A proline sits near the end of a helix in our target, a DoxX family protein from Mucilaginibacter. Its ring offers a small nonpolar surface, with leucines and a valine nearby, and this is the neighborhood we explore with a nanobody.

Here is the target sequence: MTKTKLIIYWLATTLVAVGMFGSGMAQIMHAKEMIDLVVPLGYPEYLLYIIGTWKVLGAITIVVPRFPLVKEWAYAGLFFVMTGAFASHLLSGDHSLKGLAGPFFQTVFIILSWYCRPANRRLVPVNQ

And here is the starting nanobody: EVQLVESGGGLVQAGGSLRLSCVASGIDLDPRMWAWYRQPPGNERDWVATIRIFRTNEADSVKGRFTVSRDNAKNTLYLQMNSLEPEDTATYYCWDRSDMIWGQGTLVTVSS

Structure prediction before any mutation:
């Protein structure tokens, strides 16, 4: 593991964790900004509880030590939530940079965080 | 330059109906996401209704009473408001979410 790859890992992981925890908490609390972002797309308000909770748990999971299998689930969940958010804006006709850029960059950071993980945070590539 | 101009507001008695129009210039309505918001006196702007590429959706407080539609030939977005209540009193805005552009607003006053 190179120092550069480790730096990229922690930078990407920090950006994902802060973004997912912050926006997830805002969704759980039904902040007006989150309601205005999601509900006009046609989603019910209770989706904010569901997605917000998963985003907070995912953010915690990718940061804490150990549990490499649960980390795989967390990365996959965050990946699909962010790509789903991107698709939701695009298919609804929201082509704004604001609506698309957040999910796009978070997806990139999720991939970088997952790919650049140090060995003690990865599943061993044998029966996975 | 993109401009949105709302019209059709006014004074109406409770139970009445009103149709708001939003004329867009400098941009086509289709295939974009458009919305109506309203700002009651002394309060923040609240979402009212959205017209998306394939569907419309309305806030629970106006569902069944308000209908959003568009006429792409006239580049105009409509909000049909029926069974109006005094709580519907607000300045109504159309909003281009993609460009983050608001119209100037049209005042709707519902008297009891």
């Amino acid at each position: 593991m190179t120092k550069t790859k480790l730096i990229i890992y922690w930078l990407a992981t920090t950006l994902v964790a802060v973004g997912m925890f912050g926006s997830g908490m805002a969704q759980i609390m039904h902040a007006k900004e989150m309601i205005d972002l999601v509900v006009p797309l046609g989603y019910p308000e209770y989706l904010l509880y569901i997605i917000g909770t998963w985003k907070v748990l995912g953010a915690i999971t990718i940061v804490v030590p150990r549990f490499p299998l649960v980390k795989e689930w967390a990365y996959a969940g965050l990946f699909f939530v962010m790509t789903g958010a991107f698709a939701s804006h695009l298919l609804s006709g929201d082509h704004s940079l604001k609506g698309l850029a957040g999910p796009f960059f978070q997806t990139v950071f999720i991939i970088l965080s997952w790919y650049c993980r140090p060995a003690n945070r990865r599943l061993v590539p044998v029966n996975q | 330059e993109v401009q949105l101009v709302e019209s059709g507001g006014g004074l109406v008695q409770a139970g009445g109906s009103l149709r708001l129009s939003c004329v867009a210039s400098g941009i086509d309505l289709d295939p974009r996401m458009w919305a109506w918001y309203r700002q009651p006196p002394g309060n923040e702007r609240d979402w009212v209704a959205t017209i998306r590429i394939f569907r419309t959706n309305e806030a629970d407080s106006v569902k069944g009473r308000f209908t959003v539609s568009r006429d792409n030939a006239k580049n105009t977005l409509y909000l049909q408001m029926n069974s109006l209540e005094p709580e519907d009193t607000a300045t109504y805005y159309c909003w281009d979410r993609s460009d983050m552009i608001w119209g100037q607003g049209t005042l709707v006053t519902v008297s009891s």

Nothing here is measured in a lab: both the structures and the effects of substitutions are computed predictions. Numbering runs sequentially along each chain, without an antibody scheme. Every substitution is in the binder, and each variant is built from, and compared with, the best design so far.

## Variant 1: Ser98 to Gly

We begin in CDR3, the third binding loop, with Ser98 to Gly. The starting design has no reliable placement on the target, so the serine has no contacts we can trust. The variant ranks lower. It is also unplaced, leaving the cause unknown.

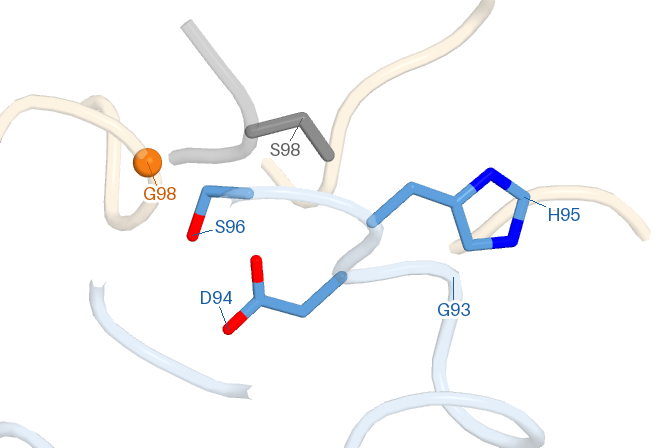
Binder Ser98 to Gly, with the old side chain in gray, the new residue in orange, and target Gly93, Asp94, His95 and Ser96 in blue. Only one of the repeated predictions is pictured each time, with dashes for its possible hydrogen bonds; the discussion ignores those that don't recur across predictions.

## Variant 2: Ser98 to Leu

Now take the same serine and add nonpolar bulk: Ser98 to Leu. Computed binding goes down, and no dependable complex emerges to show why. Serine stays.

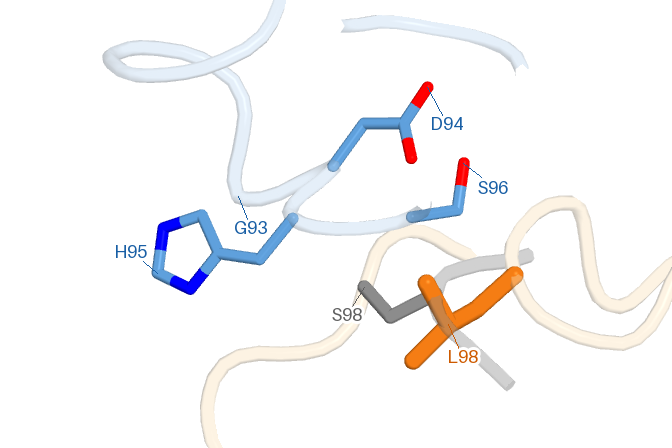
Binder Ser98 to Leu, with target Gly93, Asp94, His95 and Ser96.

## Variant 3: Thr50 to Arg

In CDR2, Thr50 to Arg swaps a small residue, its partners unknown, for a long, positive one. This is a poorer predicted binder, and its position on the target remains unresolved.

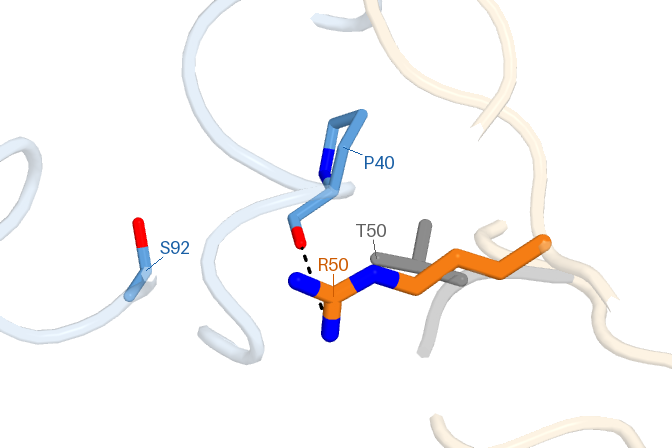
Binder Thr50 to Arg, beside target Pro40 and Ser92.

## Variant 4: Positions 52, 53, 97 and 98

Here Arg52 to Gly and Ile53 to Val in CDR2 join Arg97 to Lys and Ser98 to Leu in CDR3. None of the old residues has an established contact. The combination ranks lower, and with no trustworthy structure we cannot apportion the blame.

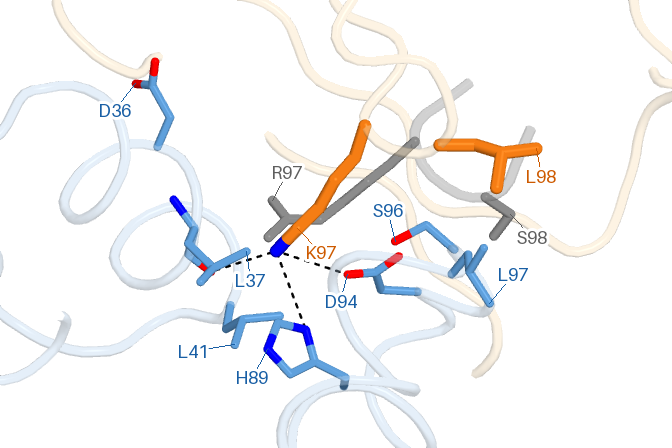
Binder Arg97 to Lys and Ser98 to Leu, with target residues including Leu37, Leu41, Asp94 and Ser96.

## Variant 5: Positions 33, 52, 57 and 97

Still working from the unplaced start, we have Met33 to Ile in CDR1, Arg52 to Lys and Asn57 to Lys in CDR2, and Arg97 to Tyr in CDR3. The result is expected to be a weaker binder. Its placement is uncertain too, and the verdict applies only to the group.

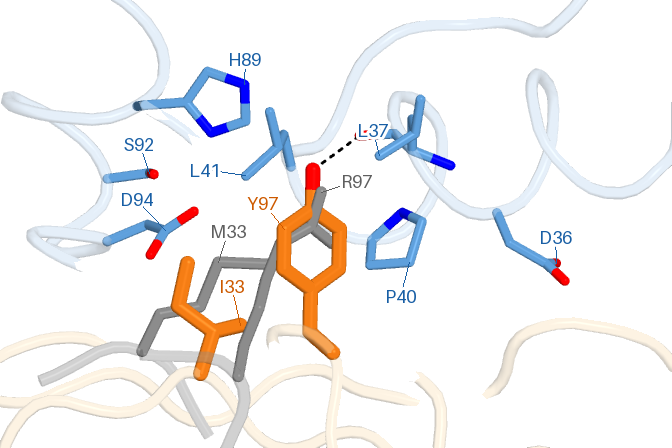
Binder Arg97 to Tyr and Met33 to Ile, with target residues including Leu37, Pro40, Ser92 and Asp94.

## Variant 6: Arg97 to Lys

Arg97 to Lys alone keeps the charge and changes the shape, again at a position without known partners. The modelled interaction gets weaker. There are no reliable contacts to explain it, and the start remains the best design so far.

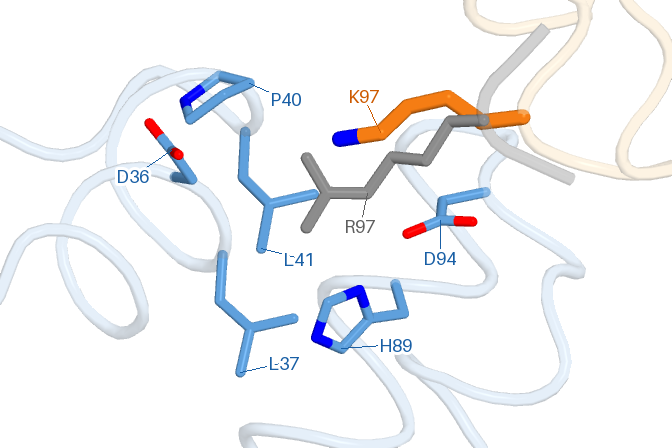
Binder Arg97 to Lys, with target Asp36, Leu37, Pro40, Leu41, His89 and Asp94.

## Variant 7: Arg97 to Tyr

What about Arg97 to Tyr alone, giving that same position a neutral aromatic ring? Computed binding goes up, and we carry the tyrosine forward. The nanobody now has a credible placement, with Tyr97 against target Asp94. Since both arginine and lysine do worse, this spot may be unsuited to a long, positive side chain.

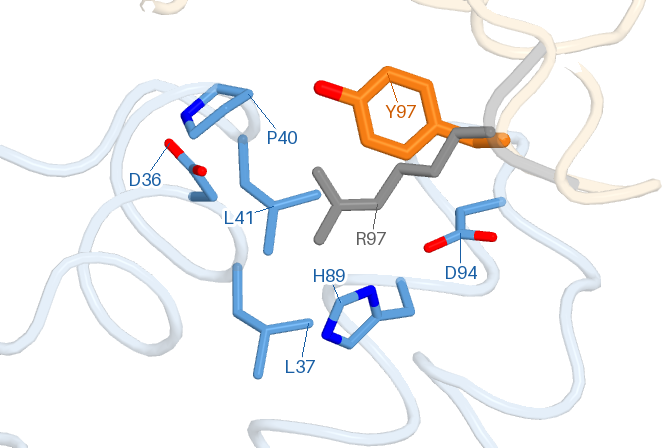
Binder Arg97 to Tyr, with target Asp36, Leu37, Pro40, Leu41, His89 and Asp94.

## Variant 8: Positions 52 and 100

Next come Arg52 to Asn and Met100 to Glu. In CDR2, Arg52 rests against target Leu41 and Ser92 and hydrogen-bonds to the Leu41 backbone. In CDR3, Met100 lies against target Ser96 and Lys98.

The pair makes a better predicted binder, and both are kept. Asn52 retains only Ser92, and binder Asn57 loses a hydrogen bond to the target's Val39 backbone. Glu100 contacts target Ser96 and Leu97 and hydrogen-bonds to the backbone of Leu97 and Lys98. A carboxylate suits backbone NH groups, especially beside a lysine, which may explain the gain, though neither substitution is tested alone.

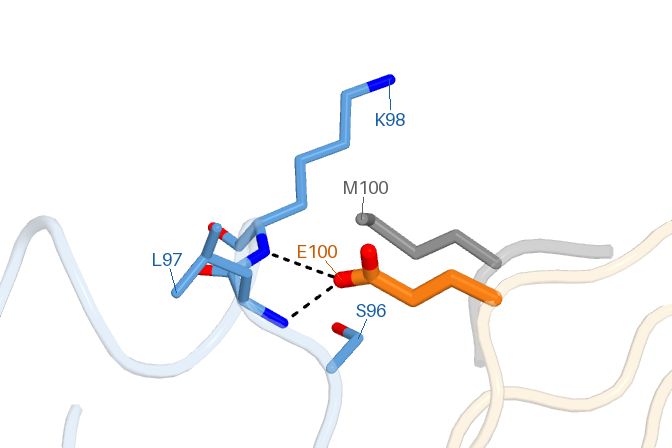
Binder Met100 to Glu, alongside target Ser96, Leu97 and Lys98.

## Variant 9: Thr50 to Val

Thr50 to Val replaces a hydroxyl with a methyl on a residue that just grazes target Pro40. The variant ranks lower, so threonine stays. Val50 does settle against Pro40, and binder Phe54 gains target Leu91 and Ser92. But binder Asn57 loses its hydrogen bond to the Pro40 backbone, and binder Asp46 approaches the like-charged target Asp36. Those costs may outweigh the packing.

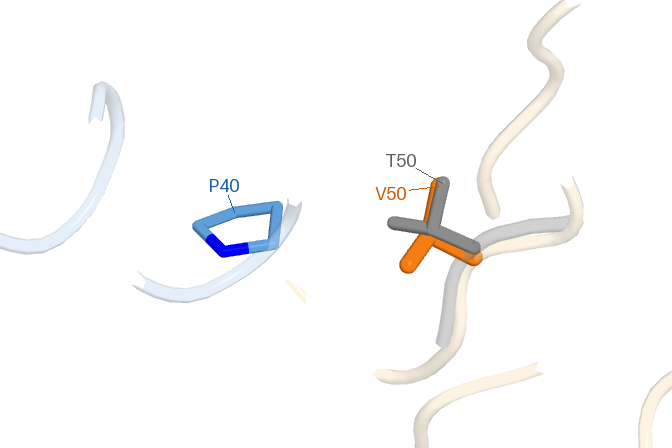
Binder Thr50 to Val, next to target Pro40.

## Variant 10: Leu29 to Val

Leu29 to Val shortens a CDR1 residue with no consistent target contact. Computed binding is about the same, and leucine stays. The valine also makes no steady contact, which probably explains the indifference, although binder Phe54 again picks up target Leu91 and Ser92.

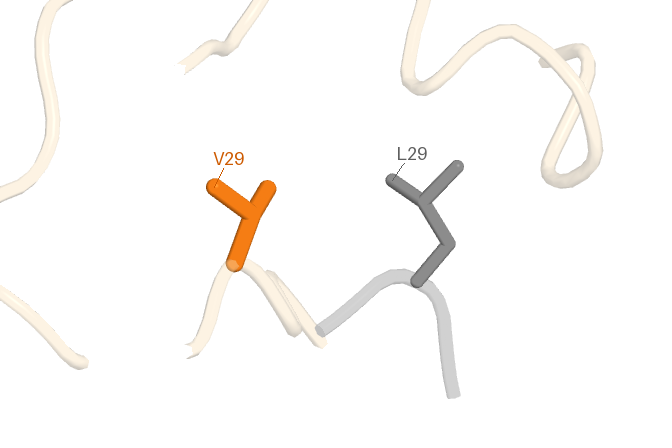
Binder Leu29 to Val, with the old binder overlaid on the new pose and no target residue near enough to draw.

## Variant 11: Ile53 to Pro

Ile53 to Pro constrains the CDR2 backbone where the isoleucine only brushes target Leu91. The ranking hardly moves, and the proline is not kept. It has no steady contact itself. Binder Met33, Thr50 and Asn52 gain hydrogen bonds to the target backbone, but these bring no evident benefit.

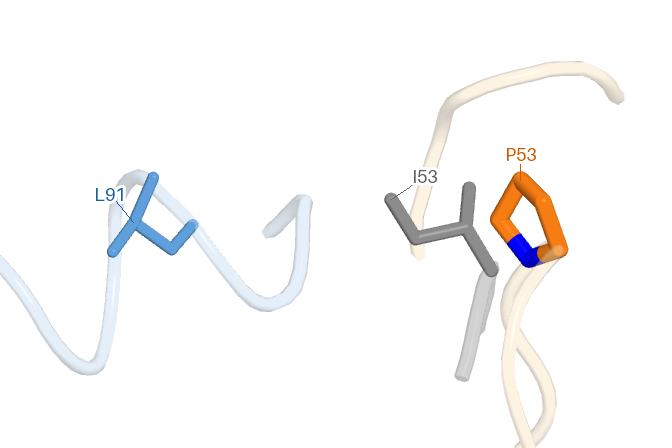
Binder Ile53 to Pro, near target Leu91.

## Variant 12: Positions 33 and 55

Now consider Met33 to Tyr with Arg55 to Met. Met33 spans two stretches of the target, touching Pro40 and Leu41 on one and Ser92, Gly93 and Asp94 on the other. Arg55, in CDR2, skims target Leu41 and Gly42.

The modelled interaction gets far weaker, and the nanobody loses its reliable placement. A rigid ring may not fit where flexible methionine does, but losing the arginine could also matter. Both substitutions are dropped.

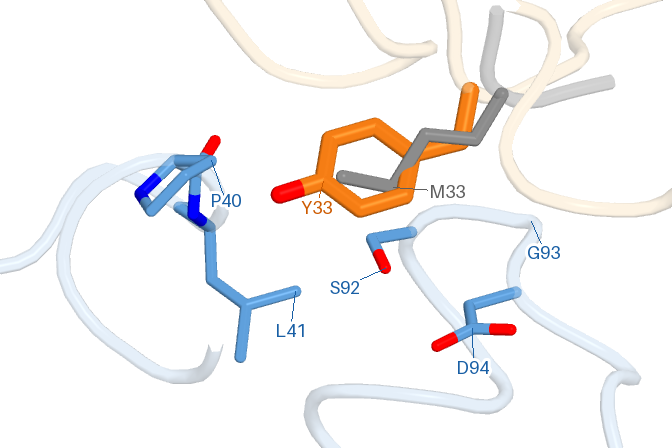
Binder Met33 to Tyr, among target Pro40, Leu41, Ser92, Gly93 and Asp94.

## Variant 13: Tyr97 to Ser

Tyr97 to Ser removes the ring from a residue that leans on target Asp94 and shares a backbone hydrogen bond with target Ser96. The two designs rank about level, so tyrosine stays. Ser97 hydrogen-bonds to Asp94, while other hydrogen bonds come and go. Apparently the ring is dispensable at this stage, and the earlier gain may owe much to removing arginine.

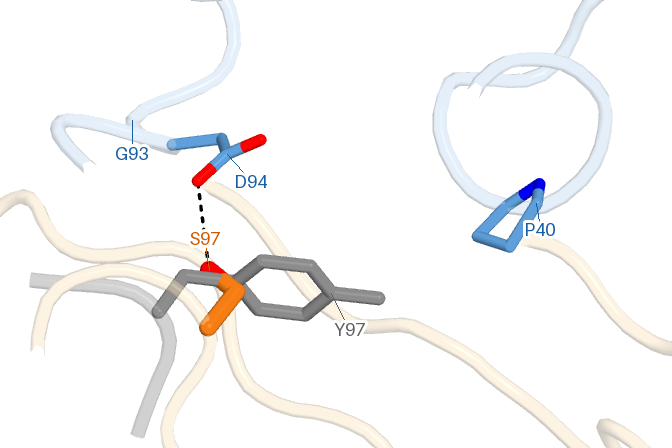
Binder Tyr97 to Ser, with target Pro40, Gly93 and Asp94.

## Variant 14: Asn52 to Lys

Asn52 to Lys puts a positive charge back where asparagine touches target Ser92. Predicted binding is essentially unchanged, and we keep asparagine. Lys52 holds Ser92 and hydrogen-bonds to the target's Leu41 backbone. The nanobody shifts: its Tyr37 gains a hydrogen bond to target Asp36, while its Asp46 loses a salt bridge to target Lys32. Such trades plausibly cancel.

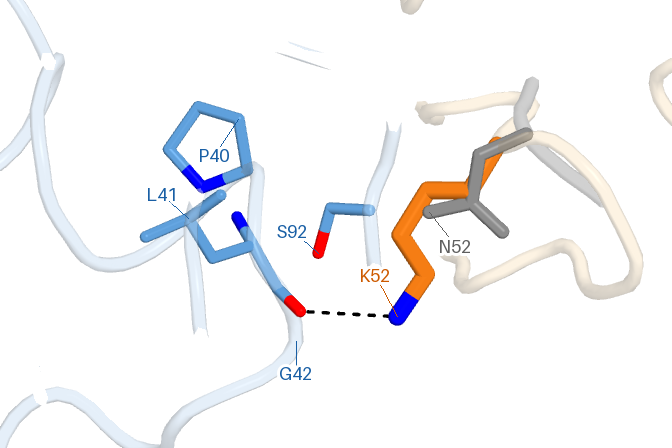
Binder Asn52 to Lys, with target Pro40, Leu41, Gly42 and Ser92.

## Variant 15: Positions 33, 50, 57 and 98

This variant combines Met33 to Ile, Thr50 to Val, Asn57 to Leu and Ser98 to Val. Met33 bridges the target stretches around Pro40 and Ser92, and Thr50 grazes Pro40. Asn57 hydrogen-bonds to the Pro40 backbone and touches target Gly42, while Ser98 scarcely reaches target Gly93 and His95.

This is expected to be a stronger binder, and all four are carried forward. On the target, Pro40, Ser92 and Asp94 now meet Ile33; Pro40 also meets Val50, and Asp94 meets Val98. Leu57 lightly touches target Val39 and the loop from Gly42 to Pro44. The nanobody shifts, bringing its Arg32 to target Gly93 and its Tyr37 to target Asp36, while giving up some other contacts.

Branched nonpolar side chains may suit this surface collectively, but none earns individual credit. Notice that Val50 alone ranks lower, so its company seems to matter.

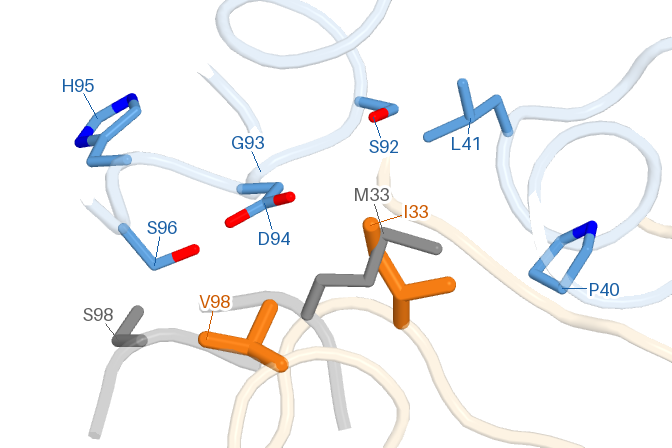
Binder Met33 to Ile and Ser98 to Val, with target Pro40, Leu41 and Ser92 through Ser96.

## Variant 16: Positions 32, 54, 55 and 97

Here we have Arg32 to Leu in CDR1, Phe54 to Met and Arg55 to Gly in CDR2, and Tyr97 to His. Arg32 touches target Gly93, Phe54 touches target Leu91, and Arg55 hydrogen-bonds to the target's Gly42 backbone. Tyr97 now lies against target Leu37, Pro40, Leu41 and Asp94 and hydrogen-bonds to the Leu37 backbone.

Computed binding goes down, and the set is discarded. Leu32 and Met54 keep their predecessors' partners, but Gly55 loses contact and His97 retains only the packing with Leu37 and Pro40. The losses at 55 and 97 are plausible causes, though neither is isolated.

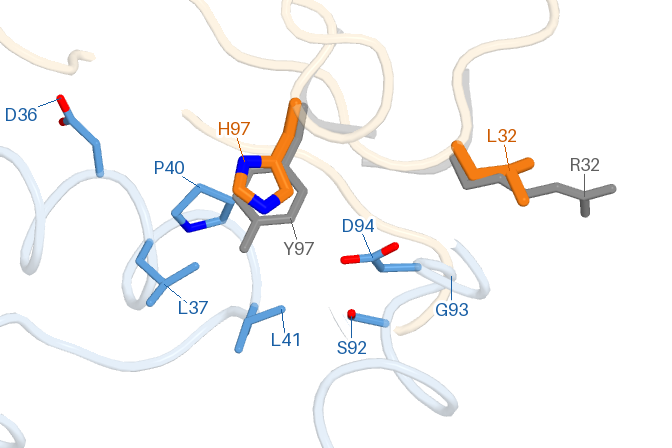
Binder Tyr97 to His and Arg32 to Leu, with target residues including Leu37, Pro40, Leu41, Gly93 and Asp94.

## Variant 17: Ile53 to Pro

Ile53 to Pro comes up again, with the isoleucine now resting on target Leu91 and Ser92. The variant ranks higher and becomes the best design so far. Pro53 touches only Ser92, so contacts do not explain the gain. Perhaps proline steadies a loop shape that suits the shifted nanobody, which would fit its making little difference earlier.

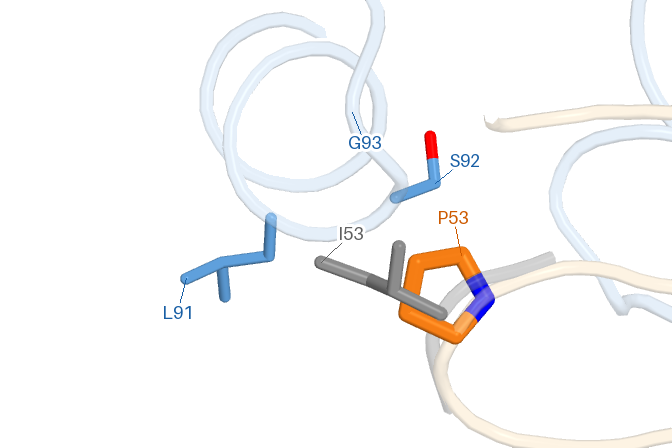
Binder Ile53 to Pro, with target Leu91, Ser92 and Gly93.

## Variant 18: Tyr97 to Arg

Tyr97 to Arg restores the starting residue where tyrosine contacts target Leu37, Pro40, Leu41 and Asp94 and hydrogen-bonds to the Leu37 backbone. We get a far poorer predicted binder, and tyrosine stays. Arg97 forms a salt bridge with Asp94 but gives up the other partners, and binder Val98 loses Asp94. The charge pair seemingly cannot repay the lost nonpolar packing and hydrogen bond.

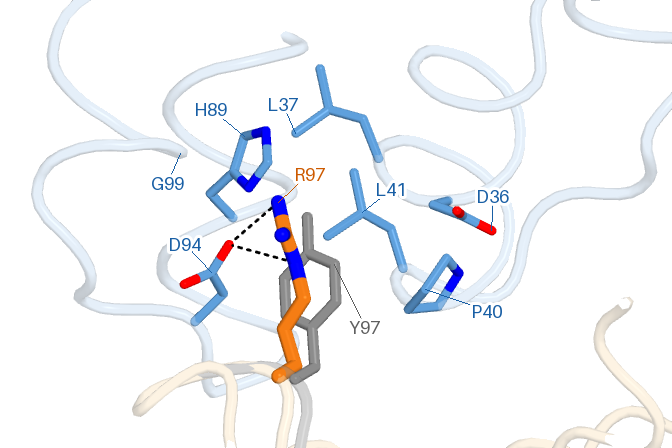
Binder Tyr97 to Arg, with target residues including Leu37, Pro40, Leu41 and Asp94.

## What the predictions favor

The overall best is variant 17, which ranks far above the start and has a confidently predicted interface. It carries Met33 to Ile, Thr50 to Val, Arg52 to Asn, Ile53 to Pro, Asn57 to Leu, Arg97 to Tyr, Ser98 to Val and Met100 to Glu.

Here is its sequence: EVQLVESGGGLVQAGGSLRLSCVASGIDLDPRIWAWYRQPPGNERDWVAVINPFRTLEADSVKGRFTVSRDNAKNTLYLQMNSLEPEDTATYYCWDYVDEIWGQGTLVTVSS

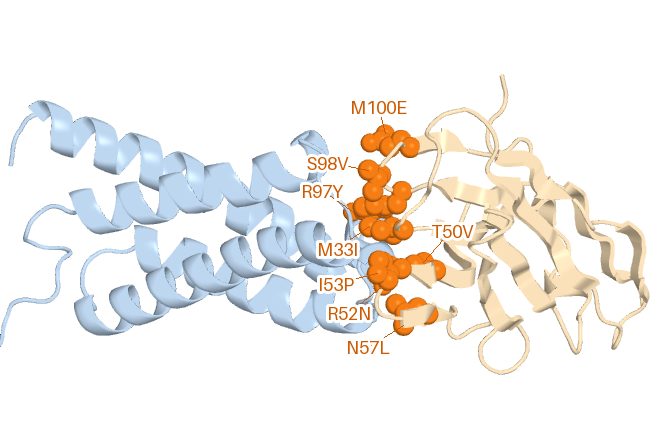
The whole final complex, with the target in pale blue, the binder in pale orange, and side chains that differ from the start as orange spheres.

So what does this target want? The predictions favor a binder that covers the nonpolar patch of Leu37, Pro40 and Leu41 and reaches across to the stretch from Leu91 to Asp94. Binder Tyr97 does both, combining ring packing with a hydrogen bond to the target backbone. Around it, branched nonpolar residues at 33, 50, 57 and 98 are favored as a set, and proline at 53 helps once they are present.

At the edges, the favored design has polar partners. Binder Glu100 pairs with target Lys98, binder Asn52 and Arg55 hydrogen-bond to the target backbone from Pro40 to Gly42, and framework Tyr37 and Trp47 hydrogen-bond to target Asp36 and Glu45, respectively.

The predictions argue against arginine or lysine at 97, however inviting the nearby aspartate looks. More tentatively, they disfavor arginine at 50, glycine or leucine at 98, an aromatic ring at 33, and giving up Arg55. And they favor judging each side chain among its neighbors, because the same substitution can fare differently once the interface around it changes.